# Refining a minibinder against FhaA

Loops rich in arginine, small polar residues and exposed backbone pose a chemical problem: a binder must replace the water around them with well-placed partners, with little greasy surface to help. The site on this target, the FHA domain-containing protein FhaA from Streptomyces, was of that kind.

Target sequence: MPSAPPPGRPGGYGYPQPAGGQQPPAAPAPGGRTRHWIEINGTRHQISHATLVLGRSTEADVRIDDPGVSRRHCEIRTGTPSTIQDLGSTNGIVVDGQHTTRATLRDGSRIVVGSTTVIYRQAEG

Starting binder, 63 residues: PPQTAYEIMHEVLDEYDDNGPDFDLGRRRLEEFRRAGRISQAEFDEDVRKLEMVHELARRNRQ

The two are predicted to dock like this:
């Protein structure tokens, strides 16, 4: 502990903390945690668990008030890659223009349920 | 408290989830609510249009 870290400030610093180059060779760093969310009509909904259920019911994790959306319509599972699965919906899902029951997702994937467009997003963070 | 028009429509849509789309049954259910005074004529007309849209989407999206 002979060297003190530079003085820190609370909040979001935009630059690297350490300046010294005397560290031992680093092992490969584990990757950062990927953040996942969806956007519906400009509103962001974080995906805080391994899965997110979209549906018309109040029991869905994200409720979509759309008559063409089933009570439990589809489920997003985060991962590498993230996936979406139709849960037996009346109207199905369209992912990036393709009618499907299951698809992989990437940042910016467009998901249509009923008449509602859902944008899947992910970022390193 | 009495069901709202919103809740009545969702009851009909829940039967679609369970049994598949059946426009004639859904419309009859909405007519029963209208005759009982539970939804207005204007609410009935709007809900029938929503039901028509859901049925058409289900037709197109299945193939």
């Amino acid at each position: 502990m002979p060297s003190a870290p530079p003085p820190g400030r609370p909040g979001g610093y935009g630059y690297p903390q350490p300046a010294g180059g005397q560290q031992p060779p680093a092992a490969p760093a584990p990757g950062g945690r990927t953040r996942h969310w969806i956007e519906i009509n400009g509103t962001r909904h974080q995906i805080s668990h391994a899965t997110l259920v979209l549906g018309r019911s109040t029991e869905a994790d994200v409720r979509i008030d759309d008559p063409g959306v089933s009570r439990r319509h589809c489920e997003i599972r985060t991962g590498t890659p993230s996936t979406i699965q139709d849960l037996g919906s009346t109207n199905g899902i369209v992912v990036d223009g393709q009618h499907t029951t299951r698809a992989t997702l990437r940042d910016g994937s467009r998901i249509v349920v009923g008449s509602t467009t859902v944008i899947y997003r992910q970022a390193e963070g | 408290p009495p069901q709202t028009a919103y809740e009545i429509m969702h009851e009909v849509l829940d039967e679609y989830d369970d049994n598949g789309p059946d426009f004639d049954l859904g419309r009859r259910r909405l007519e029963e609510f209208r005759r009982a005074g539970r939804i207005s004529q204007a609410e009935f007309d709007e809900d029938v249009r929503k039901l028509e849209m859901v049925h058409e989407l289900a037709r197109r999206n299945r193939q």

All structures and effects described here were computed by a model, and none was measured. Initially, the binder's helix 1 faced target Arg56, Ser70 and Arg71, while helix 3 lay along target Pro67, Asn91 and Gly114. Each round tested replacements on the incumbent, the best design up to that point.

## Round 1: H10Q

Binder His10, on helix 1, hydrogen-bonded to target Arg56 and rested against it. With glutamine, predicted affinity was higher, and the variant became the incumbent. Gln10 kept the hydrogen bond, perhaps because a flexible amide can readily point its oxygen toward arginine.

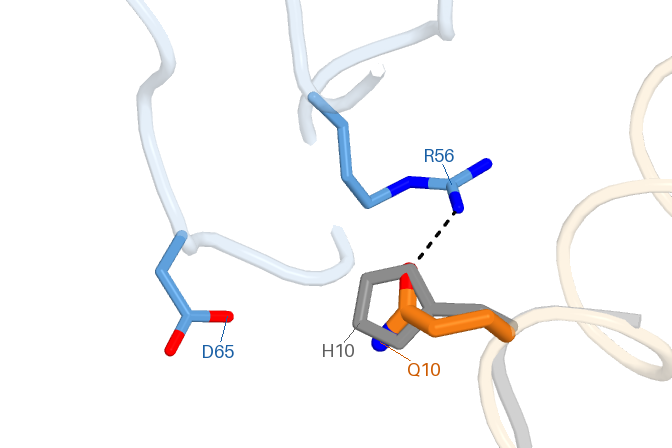
H10Q near target Arg56 and Asp65, with the old side chain gray, the new one orange and target residues blue. Here and below, any dashes link polar atoms that lie close in one sampled model; the text counts only contacts that most of the models share.

## Round 2: P21G

Binder Pro21, in the loop after helix 1, had no persistent target contact in the incumbent. Glycine left predicted affinity about the same and was not kept. It only grazed target Thr90, suggesting that the proline ring contributed little.

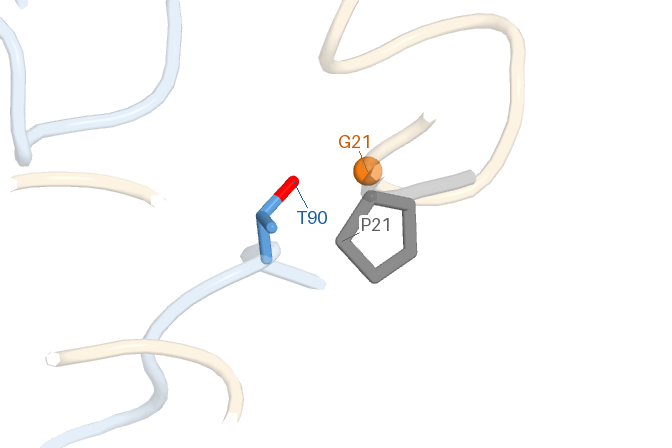
P21G beside target Thr90.

## Round 3: V54I

Binder Val54, on helix 3, lay against target Pro67. The isoleucine variant was predicted to bind about equally well, so valine stayed. Ile54 also reached target Gly68, but binder Lys50 lost touch with Pro67, possibly cancelling any gain.

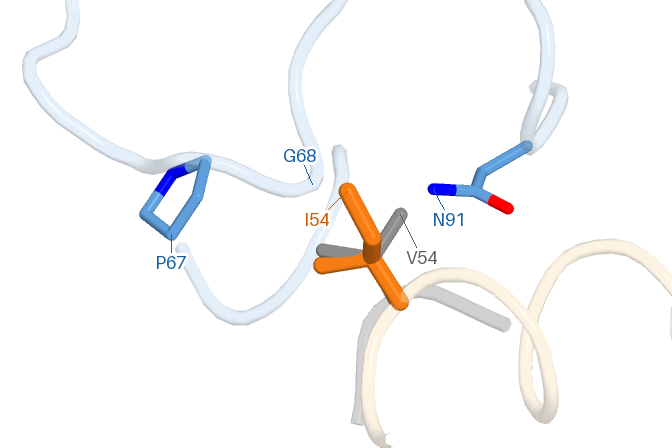
V54I with target Pro67, Gly68 and Asn91.

## Round 4: A58V/N61R

On helix 3, binder Ala58 hydrogen-bonded through its backbone to target Asn91, while binder Asn61 bonded to target His99 and the Asn91 backbone. The pair raised predicted affinity and was carried forward. Val58 preserved the backbone bond, and Arg61 bonded to the backbone of target Thr90. Arginine's long reach may suit exposed carbonyls, though neither replacement was tested alone.

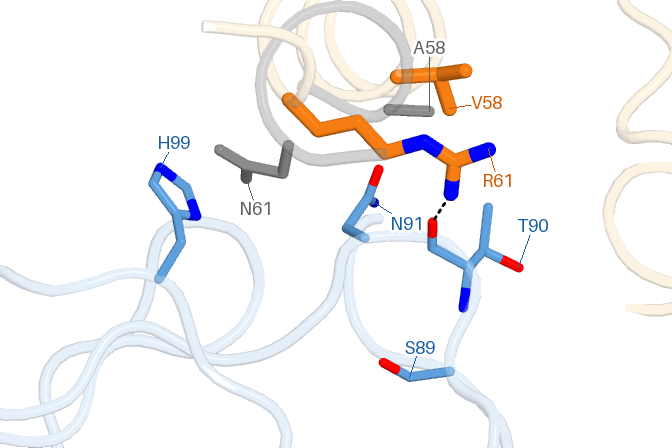
A58V/N61R with target Ser89, Thr90, Asn91 and His99.

## Round 5: Y16T

Binder Tyr16, on helix 1, made no lasting contact with the target. Predicted affinity was far lower with threonine, and the incumbent stood. The model could not place the variant reliably, a result that the contacts did not explain.

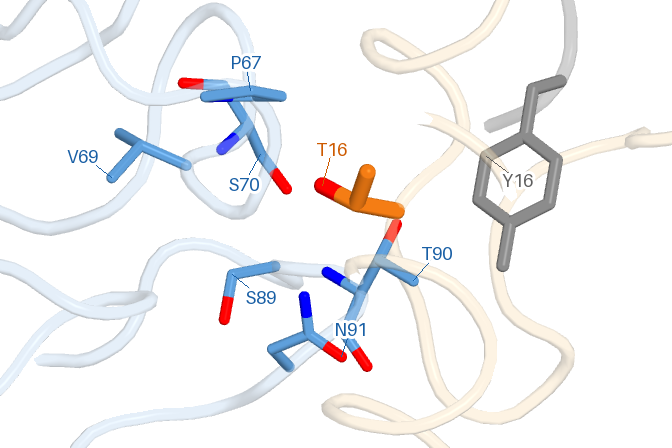
Y16T laid onto the earlier pose, near target Pro67, Ser70 and Thr90.

## Round 6: D17N/D18E/V54S

Binder Asp17 formed a salt bridge with target Arg56 and a hydrogen bond with Thr90. Binder Asp18 paired with target Arg71, and binder Val54 covered target Pro67 and Gly68. The variant was predicted to bind far worse and was dropped. No dependable pose emerged; removing one charge, moving another and shrinking a packing residue could each have contributed.

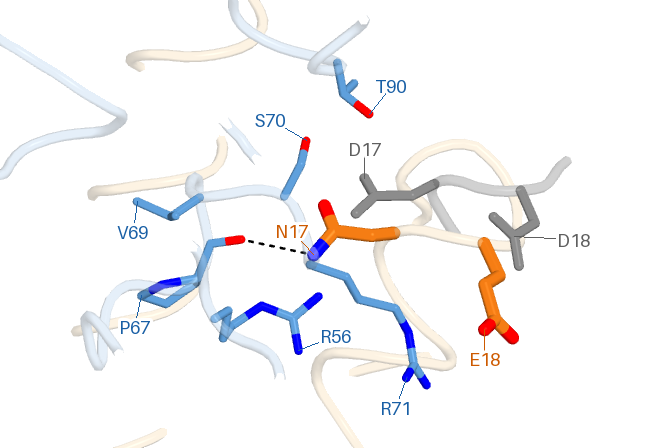
D17N/D18E near target Arg56, Ser70, Arg71 and Thr90.

## Round 7: Y16T/D17H/P21G

Binder Tyr16 lacked a steady contact, binder Asp17 engaged target Arg56 and Thr90, and binder Pro21 by then leaned on Thr90. Together the replacements gave higher predicted affinity and a new incumbent.

His17 gave up the salt bridge but hydrogen-bonded to target Thr90 and the Pro67 backbone, and nestled against Gly68 and Thr90. Thr16 made no steady contact, and Gly21 brushed Thr90. Since Y16T alone had been harmful and P21G neutral, histidine's ability to both pack and bond probably mattered, although it may have needed its new neighbors.

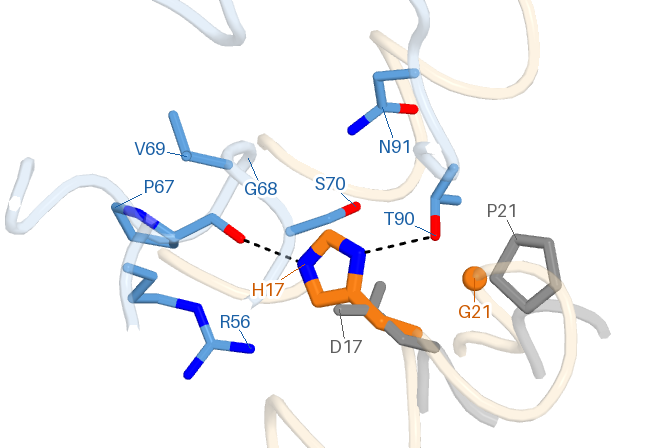
D17H/P21G near target Pro67, Gly68 and Thr90, with the old binder laid onto the new pose.

## Round 8: R61E

In this incumbent, binder Arg61 formed a salt bridge with target Asp86, bonded to the Ser89 and Thr90 backbone, and touched Asn91. Reversing its charge made predicted affinity much lower, so arginine remained. Glu61 still touched Asn91 and bonded to target His99. A carboxylate can neither pair with aspartate nor donate hydrogen bonds to carbonyls, which likely explained the loss.

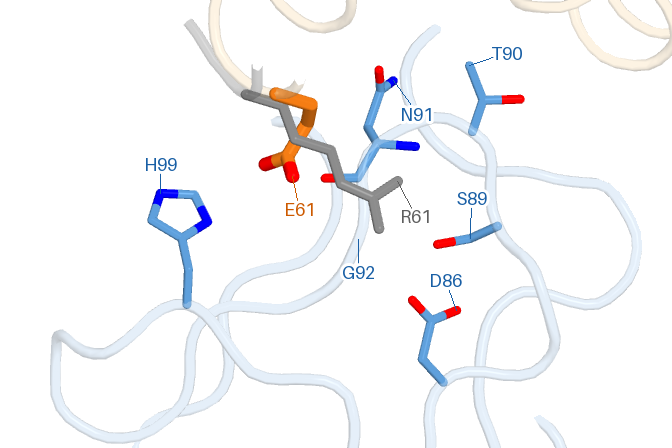
R61E with target Asp86, Ser89, Thr90, Asn91 and His99.

## Round 9: M9Q/H17F

Binder Met9, on helix 1, had no stable target contact, whereas binder His17 engaged target Pro67, Gly68 and Thr90. This pair was predicted to bind much worse and was discarded. Its placement was uncertain. Phenylalanine lacks histidine's hydrogen-bonding nitrogens, a plausible cause, but M9Q could also have been responsible.

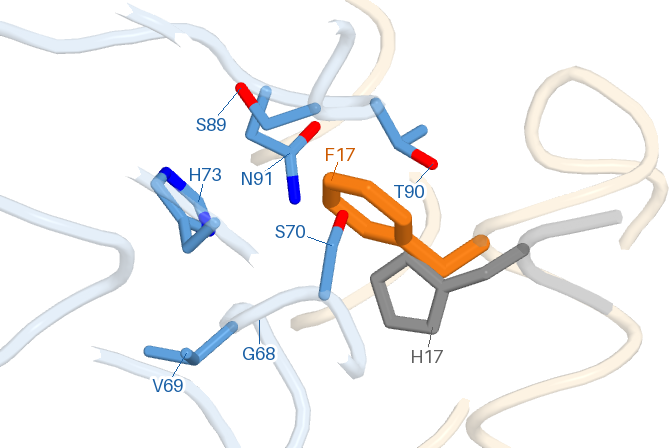
H17F laid onto the earlier pose, near target Gly68, Ser70 and Thr90.

## Round 10: V58I/R61K

Binder Val58 made its backbone bond to target Asn91, and binder Arg61 reached target Asp86, Ser89, Thr90 and Asn91. Predicted affinity was lower, leaving the incumbent in place. Ile58 touched Thr90 but lost the Asn91 bond. Lys61 held on to Thr90 and Asn91 but lost Asp86 and Ser89, hinting that positive charge alone might not replace arginine's broad bonding group.

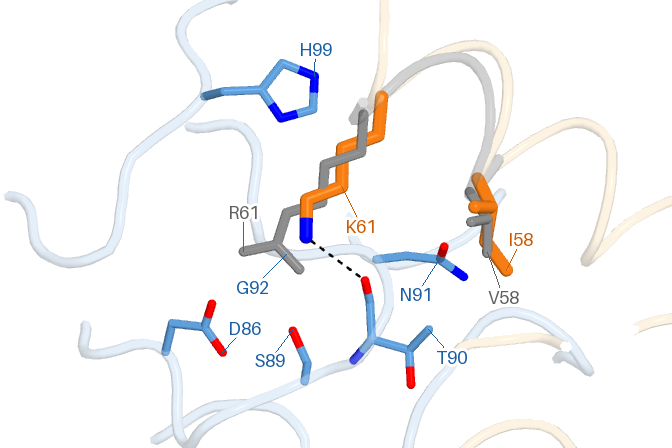
V58I/R61K with target Asp86, Ser89, Thr90 and Asn91.

## Round 11: H17D/V58A

These replacements restored starting residues where binder His17 met target Pro67, Gly68 and Thr90 and binder Val58 met target Asn91. Far lower predicted affinity ruled the variant out. Asp17 bonded to target Ser70 and Thr90 but lost Pro67 and Gly68, without regaining its salt bridge. Ala58 scarcely reached Asn91, and binder Leu57 and Arg61 stopped packing there. Both helices seemed to have loosened their hold.

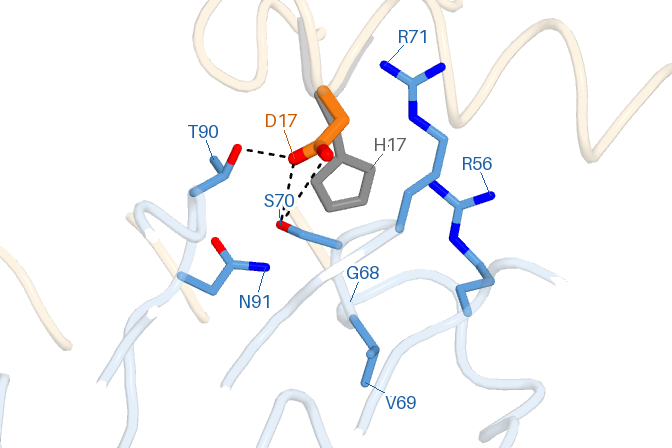
H17D near target Gly68, Ser70 and Thr90.

## Round 12: D14W/V58I

Binder Asp14, on helix 1, formed salt bridges with target Arg56 and Arg71, while binder Val58 bonded to target Asn91. The variant was predicted to bind far worse and was set aside. The model found no convincing arrangement. Putting a bulky, neutral ring between the arginines was plausibly costly, though V58I had also appeared in an earlier loss.

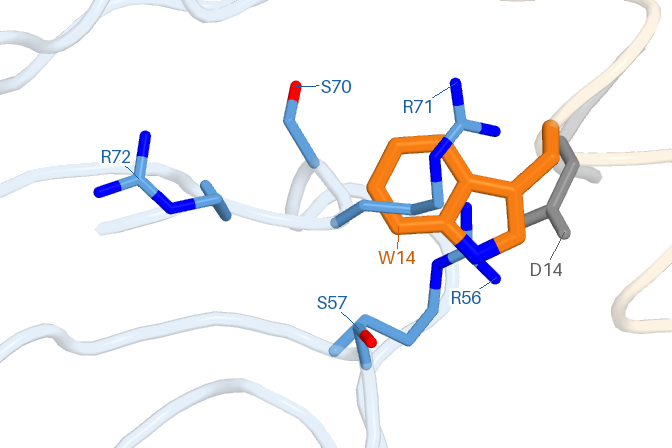
D14W laid onto the earlier pose, near target Arg56 and Arg71.

## Round 13: D47S/L57F

On helix 3, binder Asp47 had no regular target partner, and binder Leu57 sat against target Asn91 and Gly114. Predicted affinity fell sharply, and neither replacement was kept. Ser47 found no partner either. Phe57 added target Gly68 and Ser115, but binder Val58 lost its bond to Asn91. The larger ring may have nudged the helix out of position, so wider contact need not mean better fit.

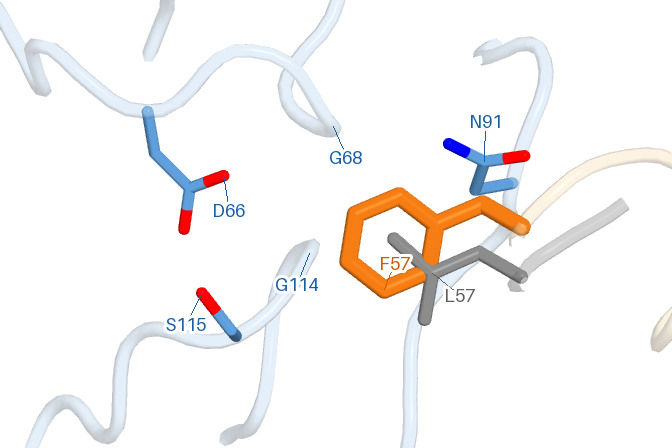
L57F with target Gly68, Asn91, Gly114 and Ser115.

## Round 14: D22N/V54N

Binder Asp22, in the loop, had no consistent target contact, and binder Val54 touched target Pro67. The variant was predicted to bind better and took over as incumbent. Asn54 packed against Pro67 and Gly68 and hydrogen-bonded to target Asn91. Binder His17 gained packing with target Ser70, while binder Tyr6 left target Asp65 and binder Leu57 left Asn91. The new hydrogen bond, which isoleucine could not offer, was a likely contributor, though Asn22 may have helped without contacting the target.

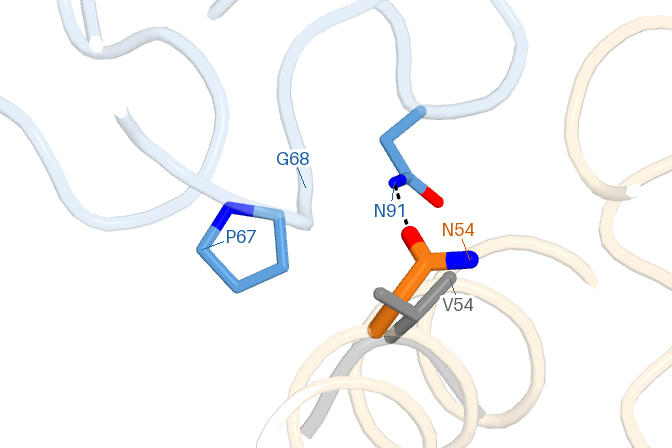
V54N with target Pro67, Gly68 and Asn91.

## Round 15: Q10E/N54Q

Binder Gln10 bonded to target Arg56, and binder Asn54 spanned target Pro67, Gly68 and Asn91. With both replaced, predicted affinity was much lower, and the incumbent held. Glu10 gained a salt bridge to Arg56 but brought its charge close to target Asp65. The longer Gln54 retained only Pro67. Repulsion, a poorly sized amide or both could have outweighed the new bridge.

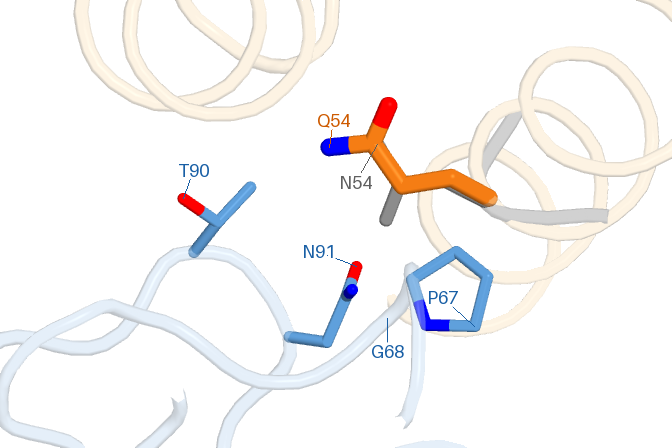
N54Q with target Pro67, Gly68, Thr90 and Asn91.

## Round 16: D18N/G21A/K50V

Binder Asp18 paired with target Arg71, binder Gly21 skimmed target Thr90, and binder Lys50 lay against target Pro67. The combination was predicted to bind far worse and was rejected. Without a trustworthy pose, the lost charge at 18 and shorter reach at 50 remained only possible explanations.

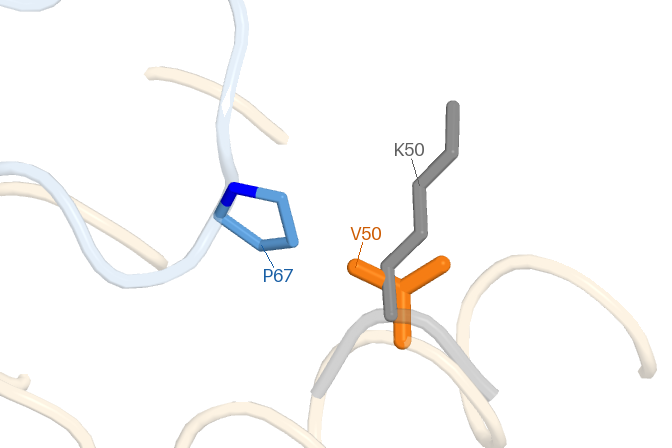
K50V laid onto the earlier pose, beside target Pro67.

## Round 17: L13K/D14E/K50T

Binder Leu13 packed against target Arg56 and Pro67, binder Asp14 engaged target Arg56 and Arg71, and binder Lys50 touched Pro67. Predicted affinity dropped steeply, so the incumbent was retained. The variant could not be positioned with confidence. Lysine at 13 might have repelled Arg56, but the other replacements also altered interface residues.

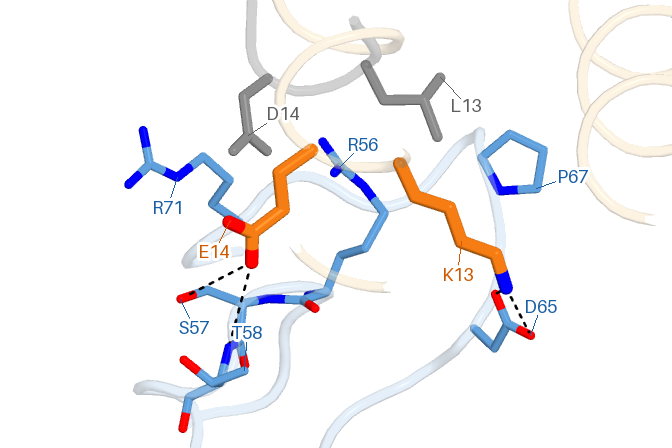
L13K/D14E near target Arg56, Pro67 and Arg71.

## What the predictions favor at this site

The best design came from round 14 and carried H10Q/Y16T/D17H/P21G/D22N/V54N/A58V/N61R. It had a confidently modelled interface and was predicted to bind far better than the starting binder.

Final binder: PPQTAYEIMQEVLDETHDNGGNFDLGRRRLEEFRRAGRISQAEFDEDVRKLEMNHELVRRRRQ

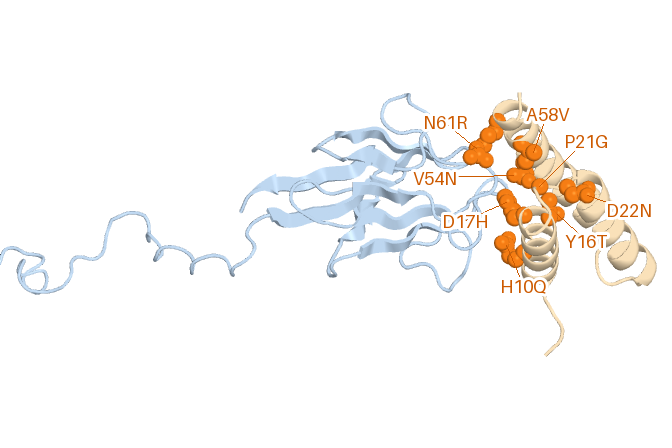
The final complex, with the target pale blue, the binder pale orange and side chains that differ from the start as orange spheres.

On the binder's helix 1, the predictions favored neutral Gln10 beside target Arg56, with Asp14 and Asp18 supplying negative charge to target Arg56 and Arg71. Position 17 suited histidine, alongside Thr16 and Gly21, as a polar ring that packed and hydrogen-bonded among target Pro67, Gly68, Ser70 and Thr90.

Binder Leu13, Lys50 and Met53 provided nonpolar surface around target Pro67, and binder Leu57 covered target Gly114. Helix 3 did best with a short amide at 54 and valine at 58, both bonding to target Asn91. Position 61 favored arginine, which finally met target Thr90, Asn91 and His99, although its Asp86 salt bridge did not persist.

The clearest things to avoid were an acid at binder position 61 and Y16T on its own. Combined replacements argued more tentatively against an acid at 10, lysine at 13, large aromatics at 14, 17 or 57, and disturbing Asp18 or shortening Lys50. Overall, the predictions favored polar groups of the right length, with each charge suited to all its neighbors.